The target was the Por secretion system C-terminal sorting domain-containing protein from Chitinophagaceae, possibly represented by a single domain.

Target sequence: MHPGNIQLTLLNDGLDLLEVAVSKPGDLILKVLDVQGRIAKTIIEKVELGAQQLYLNMTDLNTGNYVLNAFIGGTFIQAIRFIKP

Starting minibinder sequence: MSDEELLRLAREAFRELREKPERSPEEVEDALREVFSLMSENSSEKQYREVFRLFREYLPDAYDEFFKPLR

This is the structural model for those sequences.
């Protein structure tokens, strides 16, 4: 069973949109990694079963490449590369 | 999983990809996903830094391509 998936959309207005679909409720933990693997930010959101939209505050991140690693209930679900403008 | 075991498996995954005559961006992303799947929400920054260091060491062209686009 696939525990979930995410899709990130950068919005250029302060907050960014994360679309989340999970197979069970729990804690969604996002580790935002820079190109050297340093943890630039950790975001924790409670999510419910099914599809939902979350708005992430990543305004404190410098311009650059990042990898967003996502975990639900402690289990890795996805990694997304993105460029913070 | 210990740091030593994680890094051993990460080296193995990146080495296997390095030894291919051609590799697609999808194959590189799959290798990274495989390594990240061995980690947990409690994995340390040191572990992430070592994984990214191995990525760059074993697959320098792929690493540069993966992180290239600050123009």
């Amino acid at each position: 069973m696939h525990p979930g998936n995410i899709q990130l959309t950068l919005l250029n207005d302060g907050l960014d949109l994360l679309e989340v679909a999970v197979s069970k409720p729990g804690d969604l933990i996002l580790k935002v990694l820079d190109v050297q693997g340093r943890i630039a930010k950790t975001i924790i959101e409670k999510v419910e079963l099914g599809a939902q939209q979350l708005y992430l505050n990543m305004t404190d991140l410098n311009t650059g490449n990042y990898v967003l690693n996502a975990f639900i209930g402690g289990t890795f679900i996805q990694a997304i590369r993105f460029i913070k403008p | 999983m210990s740091d030593e075991e994680l890094l051993r498996l990460a080296r193995e995954a990146f080495r296997e990809l390095r030894e291919k005559p051609e590799r697609s961006p999808e194959e590189v992303e799959d290798a990274l996903r495989e390594v990240f799947s061995l980690m947990s929400e409690n994995s340390s920054e040191k572990q992430y830094r070592e994984v990214f260091r191995l990525f760059r060491e074993y697959l320098p062209d792929a690493y540069d391509e993966f992180f290239k686009p600050l123009r």

All structures and outcomes below were computed rather than measured, so every statement about binding is a prediction drawn from a modelled interface.

## Step 1: positions 37 and 66

The binder first received p.Ser37Thr and p.Phe66Asn. Ser37, in helix 2, only grazed target Phe76, whereas Phe66, in helix 4, lay against target Val67 and Arg81 and hydrogen-bonded to that arginine through its backbone. The variant was predicted to bind far more weakly than the starting design, which remained the parent (the best design so far).

Thr37 was as peripheral as the serine. Asn66 contacted and hydrogen-bonded to Arg81 but lost Val67 and the backbone bond, and binder Phe67 stopped packing against target Asn65. Removal of the ring was the likelier cause, although the substitutions were not separated.

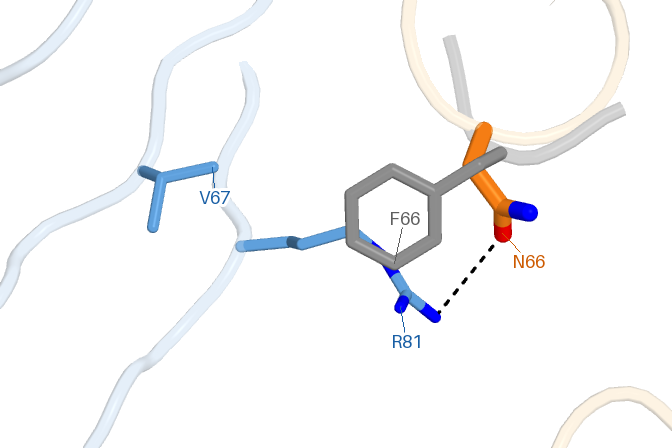
Binder p.Phe66Asn beside target Val67 and Arg81, with the old side chain in gray, the new one in orange and target residues in blue. These views use one predicted model apiece and draw its polar contacts as dashes; the discussion ignores those that don't recur across predictions.

## Step 2: position 66

The substitution p.Phe66Tyr added a hydroxyl to the ring resting on target Val67 and Arg81. When assessed, the binder outperformed the parent in predicted binding and took its place.

Tyr66 kept both contacts and the backbone hydrogen bond, while binder Leu70 gained contact with target Ile83. Tyrosine probably preserved the aromatic packing, but no new hydrogen bond appeared to explain its advantage.

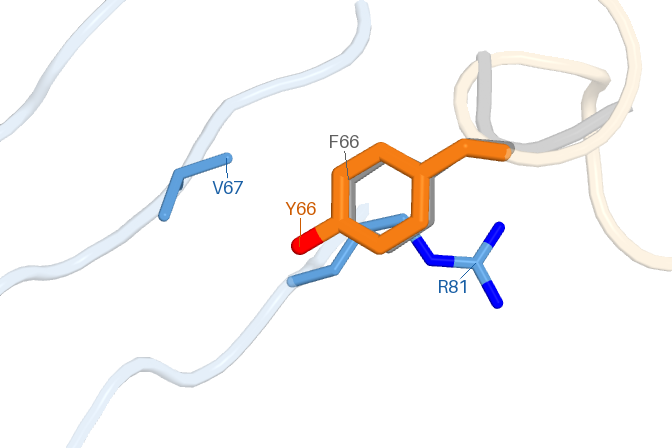
Binder p.Phe66Tyr with target Val67 and Arg81.

## Step 3: positions 49, 52 and 70

This step combined p.Arg49Asn, p.Phe52His and p.Leu70Asp. In helix 3, Arg49 lay against target Gly37 and Arg38, and Phe52 covered target Leu33, Val35, Gln36 and Gly37. Leu70, in the C-terminal tail, met target Ile83. As a variant of the parent, this was predicted to be a much weaker binder, and it was dropped.

The binder could not be placed reliably, leaving its contacts unknown. Presenting polar groups to two largely hydrophobic patches may have been responsible.

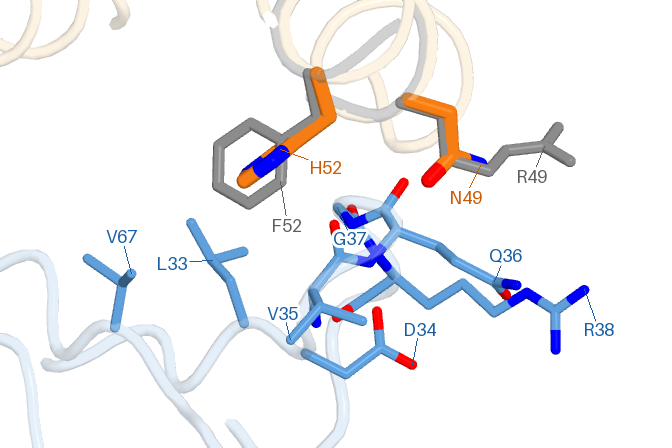
Binder p.Phe52His and p.Arg49Asn, overlaid on the parent's pose, with target Leu33 to Arg38 and Val67.

## Step 4: positions 52 and 67

Next, p.Phe52Thr was paired with p.Phe67Met. Phe52 covered target Leu33 and the nearby loop, while Phe67, in helix 4, contacted target Val35, Asn65 and Val67, its backbone hydrogen-bonded to Asn65. Against the target, the pair made for a far worse predicted binder and was not kept.

No dependable binding orientation emerged. Both rings had touched target Val35, so losing them together may have left that hydrophobic region poorly covered.

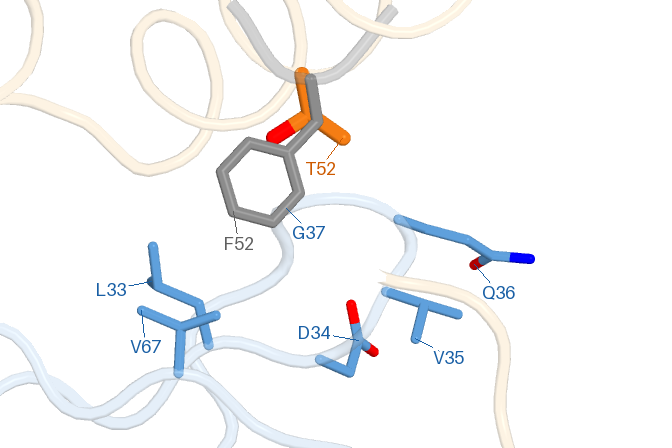
Binder p.Phe52Thr with target Leu33 to Gly37 and Val67.

## Step 5: position 67

Tested alone, p.Phe67Met replaced the ring against target Val35, Asn65 and Val67 with a flexible thioether chain. In this variant the modelled interaction was weakened, and the parent stood.

Met67 retained both valines and the backbone bond but no longer packed against Asn65, and binder Tyr66 lost target Val67. Hydrophobicity alone apparently could not replace the shape of phenylalanine. The larger loss in step 4 implied that p.Phe52Thr had done additional harm.

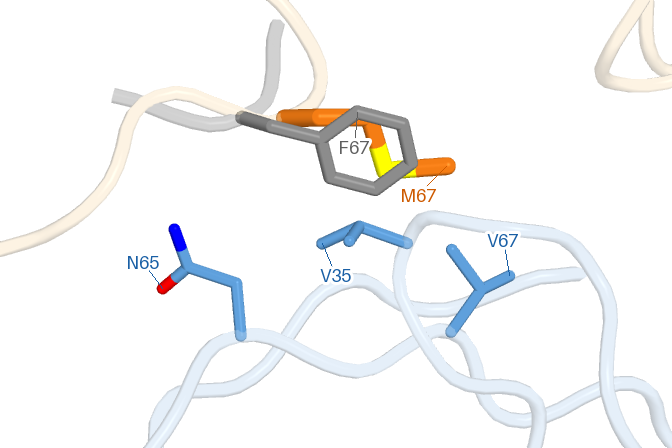
Binder p.Phe67Met with target Val35, Asn65 and Val67.

## Step 6: positions 37, 43 and 67

The substitutions were p.Ser37Arg, p.Ser43Asn and p.Phe67Tyr. In this parent, Ser37 contacted target Phe76, the loop residue Ser43 brushed target Lys31 and Ile39, and Phe67 met target Val35, Asn65 and Val67. The variant was expected to show much weaker binding than the parent and was discarded.

Its placement was too uncertain to yield contacts. A hydroxyl near the valines or a bulky cation beside Phe76 could have been poorly accommodated, but no substitution could be singled out.

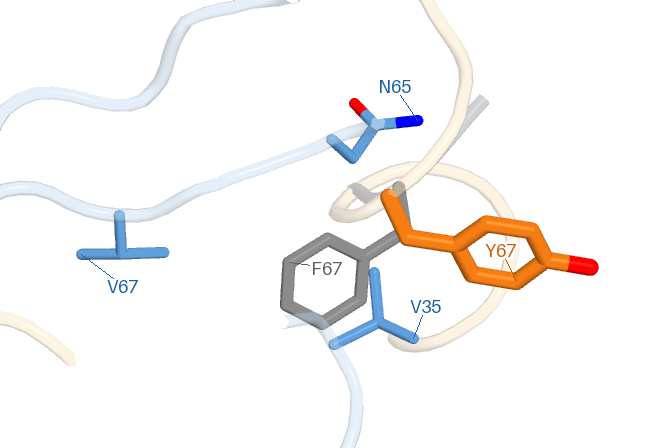
Binder p.Phe67Tyr, overlaid on the parent's pose, with target Val35, Asn65 and Val67.

## Step 7: position 69

In the tail, p.Pro69Ser replaced a proline that only skimmed target Asn65 and Ile83. On assessment, the binder was predicted to perform much like the parent, which was retained.

Ser69 made no consistent contact with the target, suggesting that little depended on this side chain in that background.

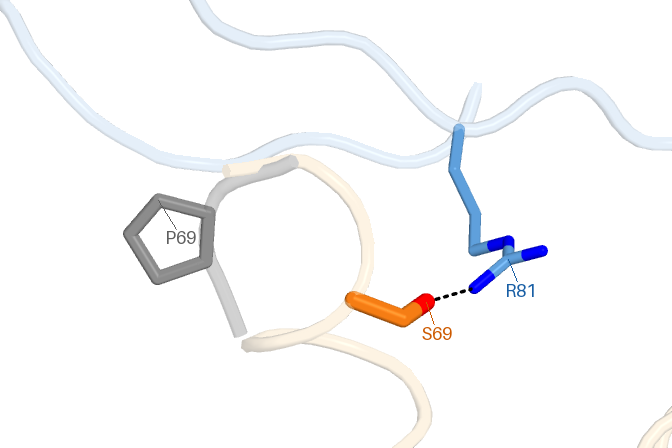
Binder p.Pro69Ser near target Arg81, with the parent overlaid on the new pose.

## Step 8: position 42

The substitution p.Asn42Lys put a positive charge in the loop between helices 2 and 3, where Asn42 had no persistent target contact. The variant was predicted to be about as effective a binder as the parent and was not carried forward.

Lys42 likewise found no steady partner, which probably explained the tolerance. Binder Tyr48 gained contact with target Lys31, without evident benefit.

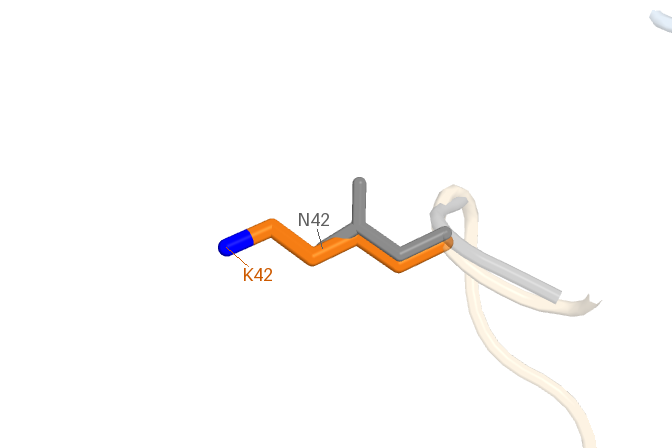
Binder p.Asn42Lys, with no target residue near enough to be drawn.

## Step 9: positions 49 and 52

Helix 3 received p.Arg49Tyr and p.Phe52Gln, replacing residues that together covered target Leu33 and the loop from Val35 to Arg38. The pair made for a far worse binder in the prediction, leaving the parent unchanged.

Modelling did not settle on a trustworthy complex. As with histidine and threonine, a polar side chain at position 52 plausibly suited Leu33 and Val35 badly, although Tyr49 may have contributed.

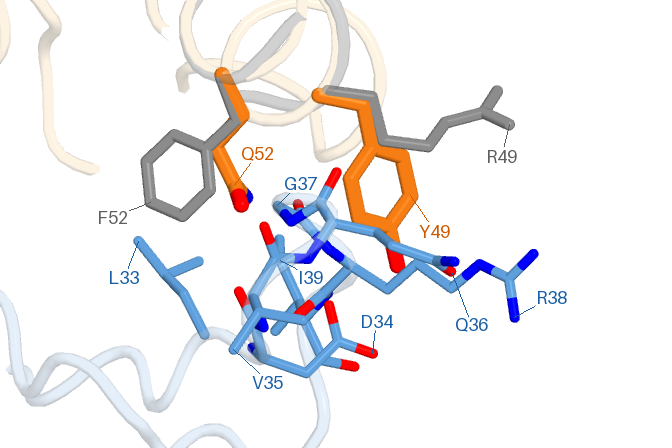
Binder p.Phe52Gln and p.Arg49Tyr, overlaid on the parent's pose, with target Leu33 to Ile39.

## Step 10: positions 36, 49 and 67

Three helices were altered by p.Phe36Ile, p.Arg49Phe and p.Phe67Asp. Phe36, in helix 2, lay on target Asn69, Phe76 and Ala79, Arg49 on target Gly37 and Arg38, and Phe67 on target Val35, Asn65 and Val67. The computed interaction was greatly weakened, and the variant was rejected.

Ile36 kept only Asn69 and Asp67 only Val35, while Phe49 scarcely reached target Gln36 and Gly37. Binder Glu45 and Tyr66 lost their hydrogen bonds to target Ile39 and Arg81, respectively, and binder Tyr48 left Ile39 and bonded to Asn69. Such scattered changes suggested that the interface had shifted as its packing was removed.

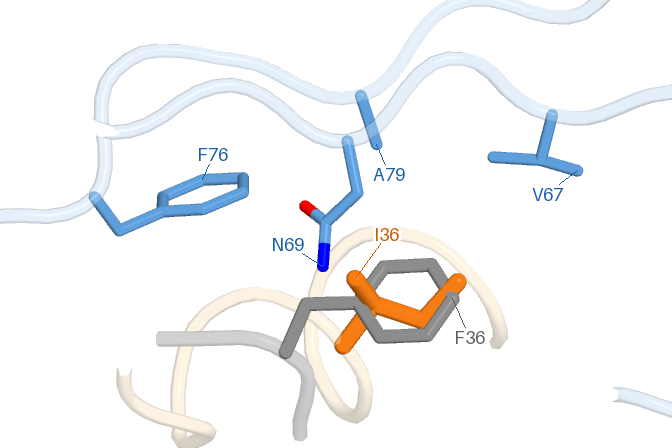
Binder p.Phe36Ile with target Val67, Asn69, Phe76 and Ala79.

## Step 11: positions 39, 48 and 70

This step joined p.Met39Tyr, p.Tyr48Phe and p.Leu70Ala. Met39, in helix 2, lightly touched target Phe71 and Phe76; Tyr48, in helix 3, rested on target Leu33, Gly37 and Ile39; and Leu70 met target Ile83. Much weaker binding was predicted, so the parent was kept.

Tyr39 settled against Phe71, Phe48 added target Lys31 to the old contacts, Ala70 still reached Ile83, and the backbone of binder Lys68 bonded to target Asn65. These contacts did not explain the loss.

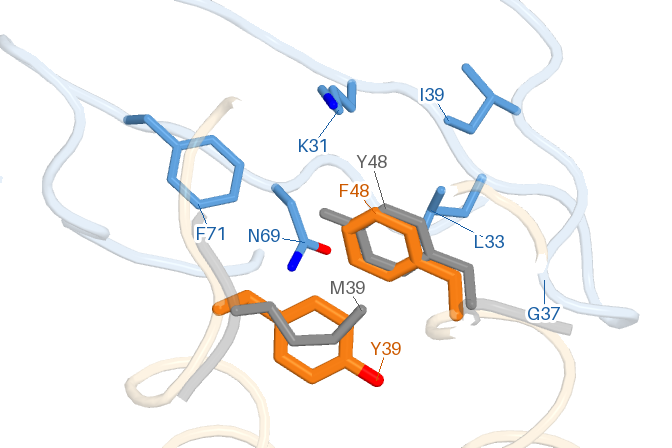
Binder p.Tyr48Phe and p.Met39Tyr with target Lys31, Leu33, Gly37, Ile39, Asn69 and Phe71.

## Step 12: positions 40 and 41

The loop after helix 2 received p.Ser40Gly and p.Glu41Pro. Ser40 grazed target Phe71 and Gly74, while Glu41 lay against both and target Ile29, its backbone hydrogen-bonded to target Lys31. Once assessed, this binder was predicted to outperform the parent, and both substitutions were carried forward.

The contacts were unchanged. Proline may have suited the nonpolar patch better than a carboxylate and stiffened the loop, with glycine easing the turn, but neither was tested alone.

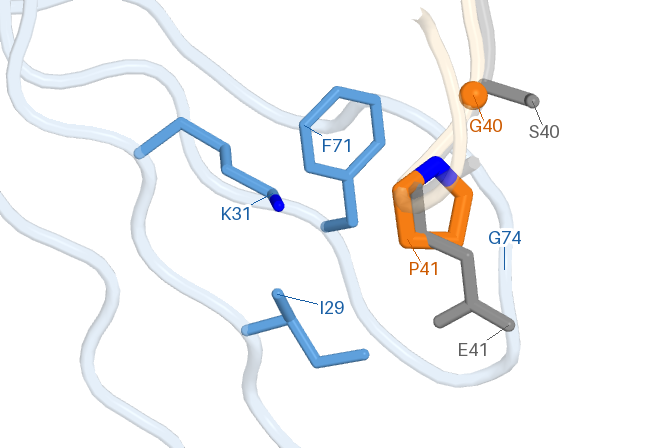
Binder p.Glu41Pro and p.Ser40Gly with target Ile29, Lys31, Phe71 and Gly74.

## Step 13: positions 25, 33 and 37

Helix 2 was changed by p.Pro25Leu, p.Arg33Asp and p.Ser37Ala. Pro25 had no regular target partner, Arg33 leaned on target Phe76, and Ser37 just reached that ring. The variant was a roughly equivalent predicted binder and did not replace the parent.

Asp33 and Ala37 both contacted Phe76, and Leu25 brushed target Arg81, which formed a salt bridge with binder Glu29. Binder Phe67 and Leu70 lost their packing against target Asn65 and Ile83, respectively, so gains and losses may have cancelled.

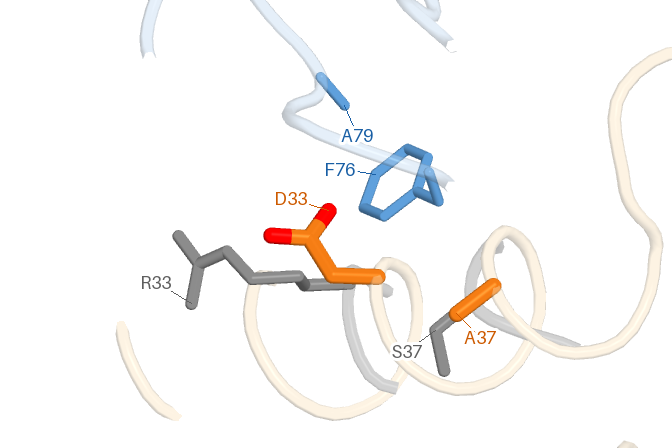
Binder p.Arg33Asp and p.Ser37Ala with target Phe76 and Ala79.

## Step 14: positions 49 and 52

Here p.Arg49Tyr accompanied p.Phe52Ile. Arg49 had contacted target Gly37 and Arg38, and Phe52 target Leu33 and Val35 to Gly37. Against the target, the pair made for a worse predicted binder and was set aside.

Tyr49 met Gln36 and Arg38, while Ile52 kept Gln36 and Gly37 but lost Leu33 and Val35; binder Phe36 picked up Leu33. The decline was milder than in step 9, albeit from a different parent, suggesting that isoleucine offered suitable hydrophobicity without the reach of phenylalanine.

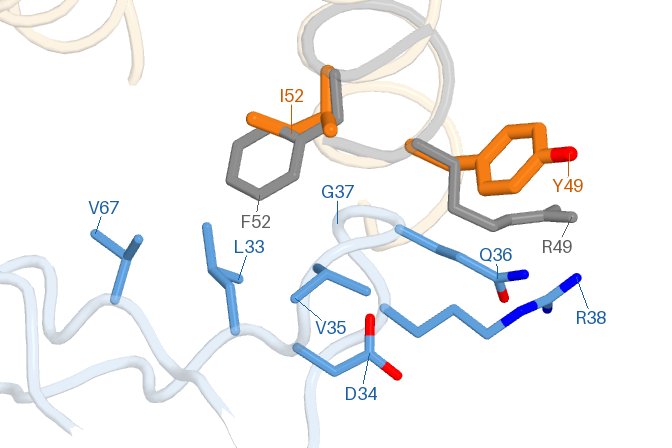
Binder p.Phe52Ile and p.Arg49Tyr with target Leu33 to Arg38 and Val67.

## Step 15: positions 37 and 45

Two tryptophans were introduced by p.Ser37Trp and p.Glu45Trp. Ser37 skimmed target Phe76, while Glu45, in helix 3, contacted target Arg38 and Ile39 and hydrogen-bonded to the Ile39 backbone. The modelled interaction was severely weakened, and the parent stood.

Trp37 rested on Phe76, and the bridge from binder Glu29 to target Arg81 reappeared, but Trp45 retained only its packing against Ile39. Binder Arg49 lost target Gly37 and Arg38, and binder Pro41 lost target Ile29. Added bulk and the missing carboxylate probably loosened this side of the interface.

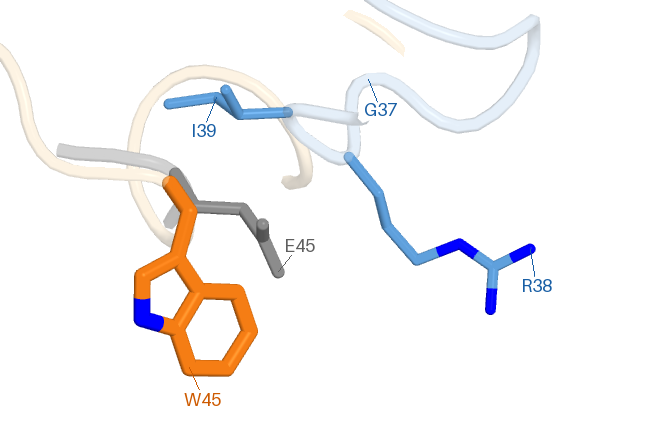
Binder p.Glu45Trp with target Gly37, Arg38 and Ile39.

## Step 16: positions 37, 69 and 70

This step combined p.Ser37Ala, p.Pro69Ser and p.Leu70Pro. Ser37 grazed target Phe76, Pro69 had no lasting target contact, and Leu70 lay on target Ile83. The variant was expected to bind more strongly than the parent and replaced it.

Ala37 packed against Phe76 and Pro70 kept Ile83. Target Arg81 gained hydrogen bonds with the backbones of binder Ser69 and Arg71, plus packing and a salt bridge with binder Glu29. Proline may have ordered the tail for these backbone bonds, but its effect was not isolated. The salt bridge alone seemed insufficient, having also appeared in steps 1, 13 and 15.

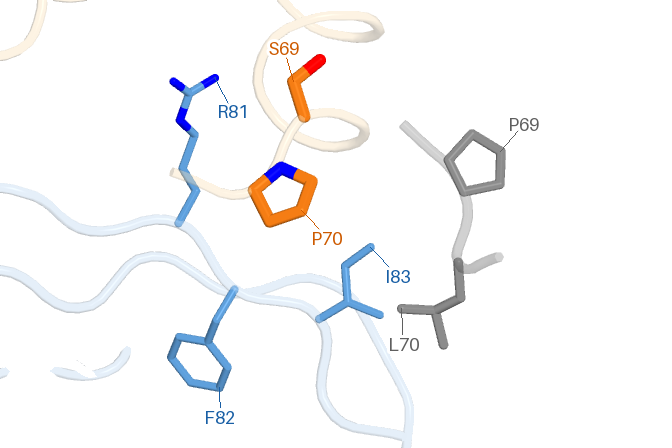
Binder p.Leu70Pro and p.Pro69Ser with target Arg81, Phe82 and Ile83, the parent overlaid on the new pose.

## What the predictions favored

The best design came from step 16 and carried p.Ser37Ala, p.Ser40Gly, p.Glu41Pro, p.Phe66Tyr, p.Pro69Ser and p.Leu70Pro. Its interface was modelled with confidence, and its predicted binding far exceeded that of the start, although binder Arg71 lay close to the like-charged target Arg81.

Final sequence: MSDEELLRLAREAFRELREKPERSPEEVEDALREVFALMGPNSSEKQYREVFRLFREYLPDAYDEYFKSPR

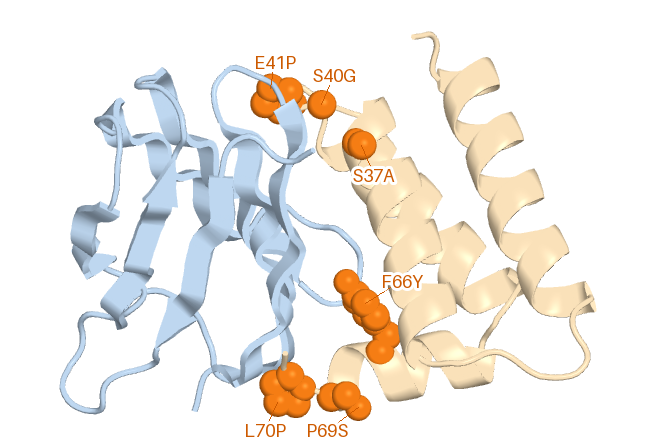
The whole final complex, with the target in pale blue, the binder in pale orange and side chains differing from the start as orange spheres.

The predictions favored an aromatic binding face: Phe52 over target Leu33 and Val35, Phe67 against target Val35 and Val67, and Tyr66 along target Val67 and Arg81. Binder Phe36 and Tyr48 extended this face, while Glu45 bonded to the backbone of target Ile39 and Arg49 lay along the same loop, although these four were only changed in combination.

Around that core, the favored combinations placed a small alanine at 37 beside target Phe76, glycine and proline at 40 and 41 by target Phe71, and serine and proline at 69 and 70 in a tail whose backbone engaged target Arg81. The predictions disfavored variants with polar or nonaromatic replacements at binder positions 52 and 67, loss of the ring at 36 or 66, or bulky side chains at 37 and 45.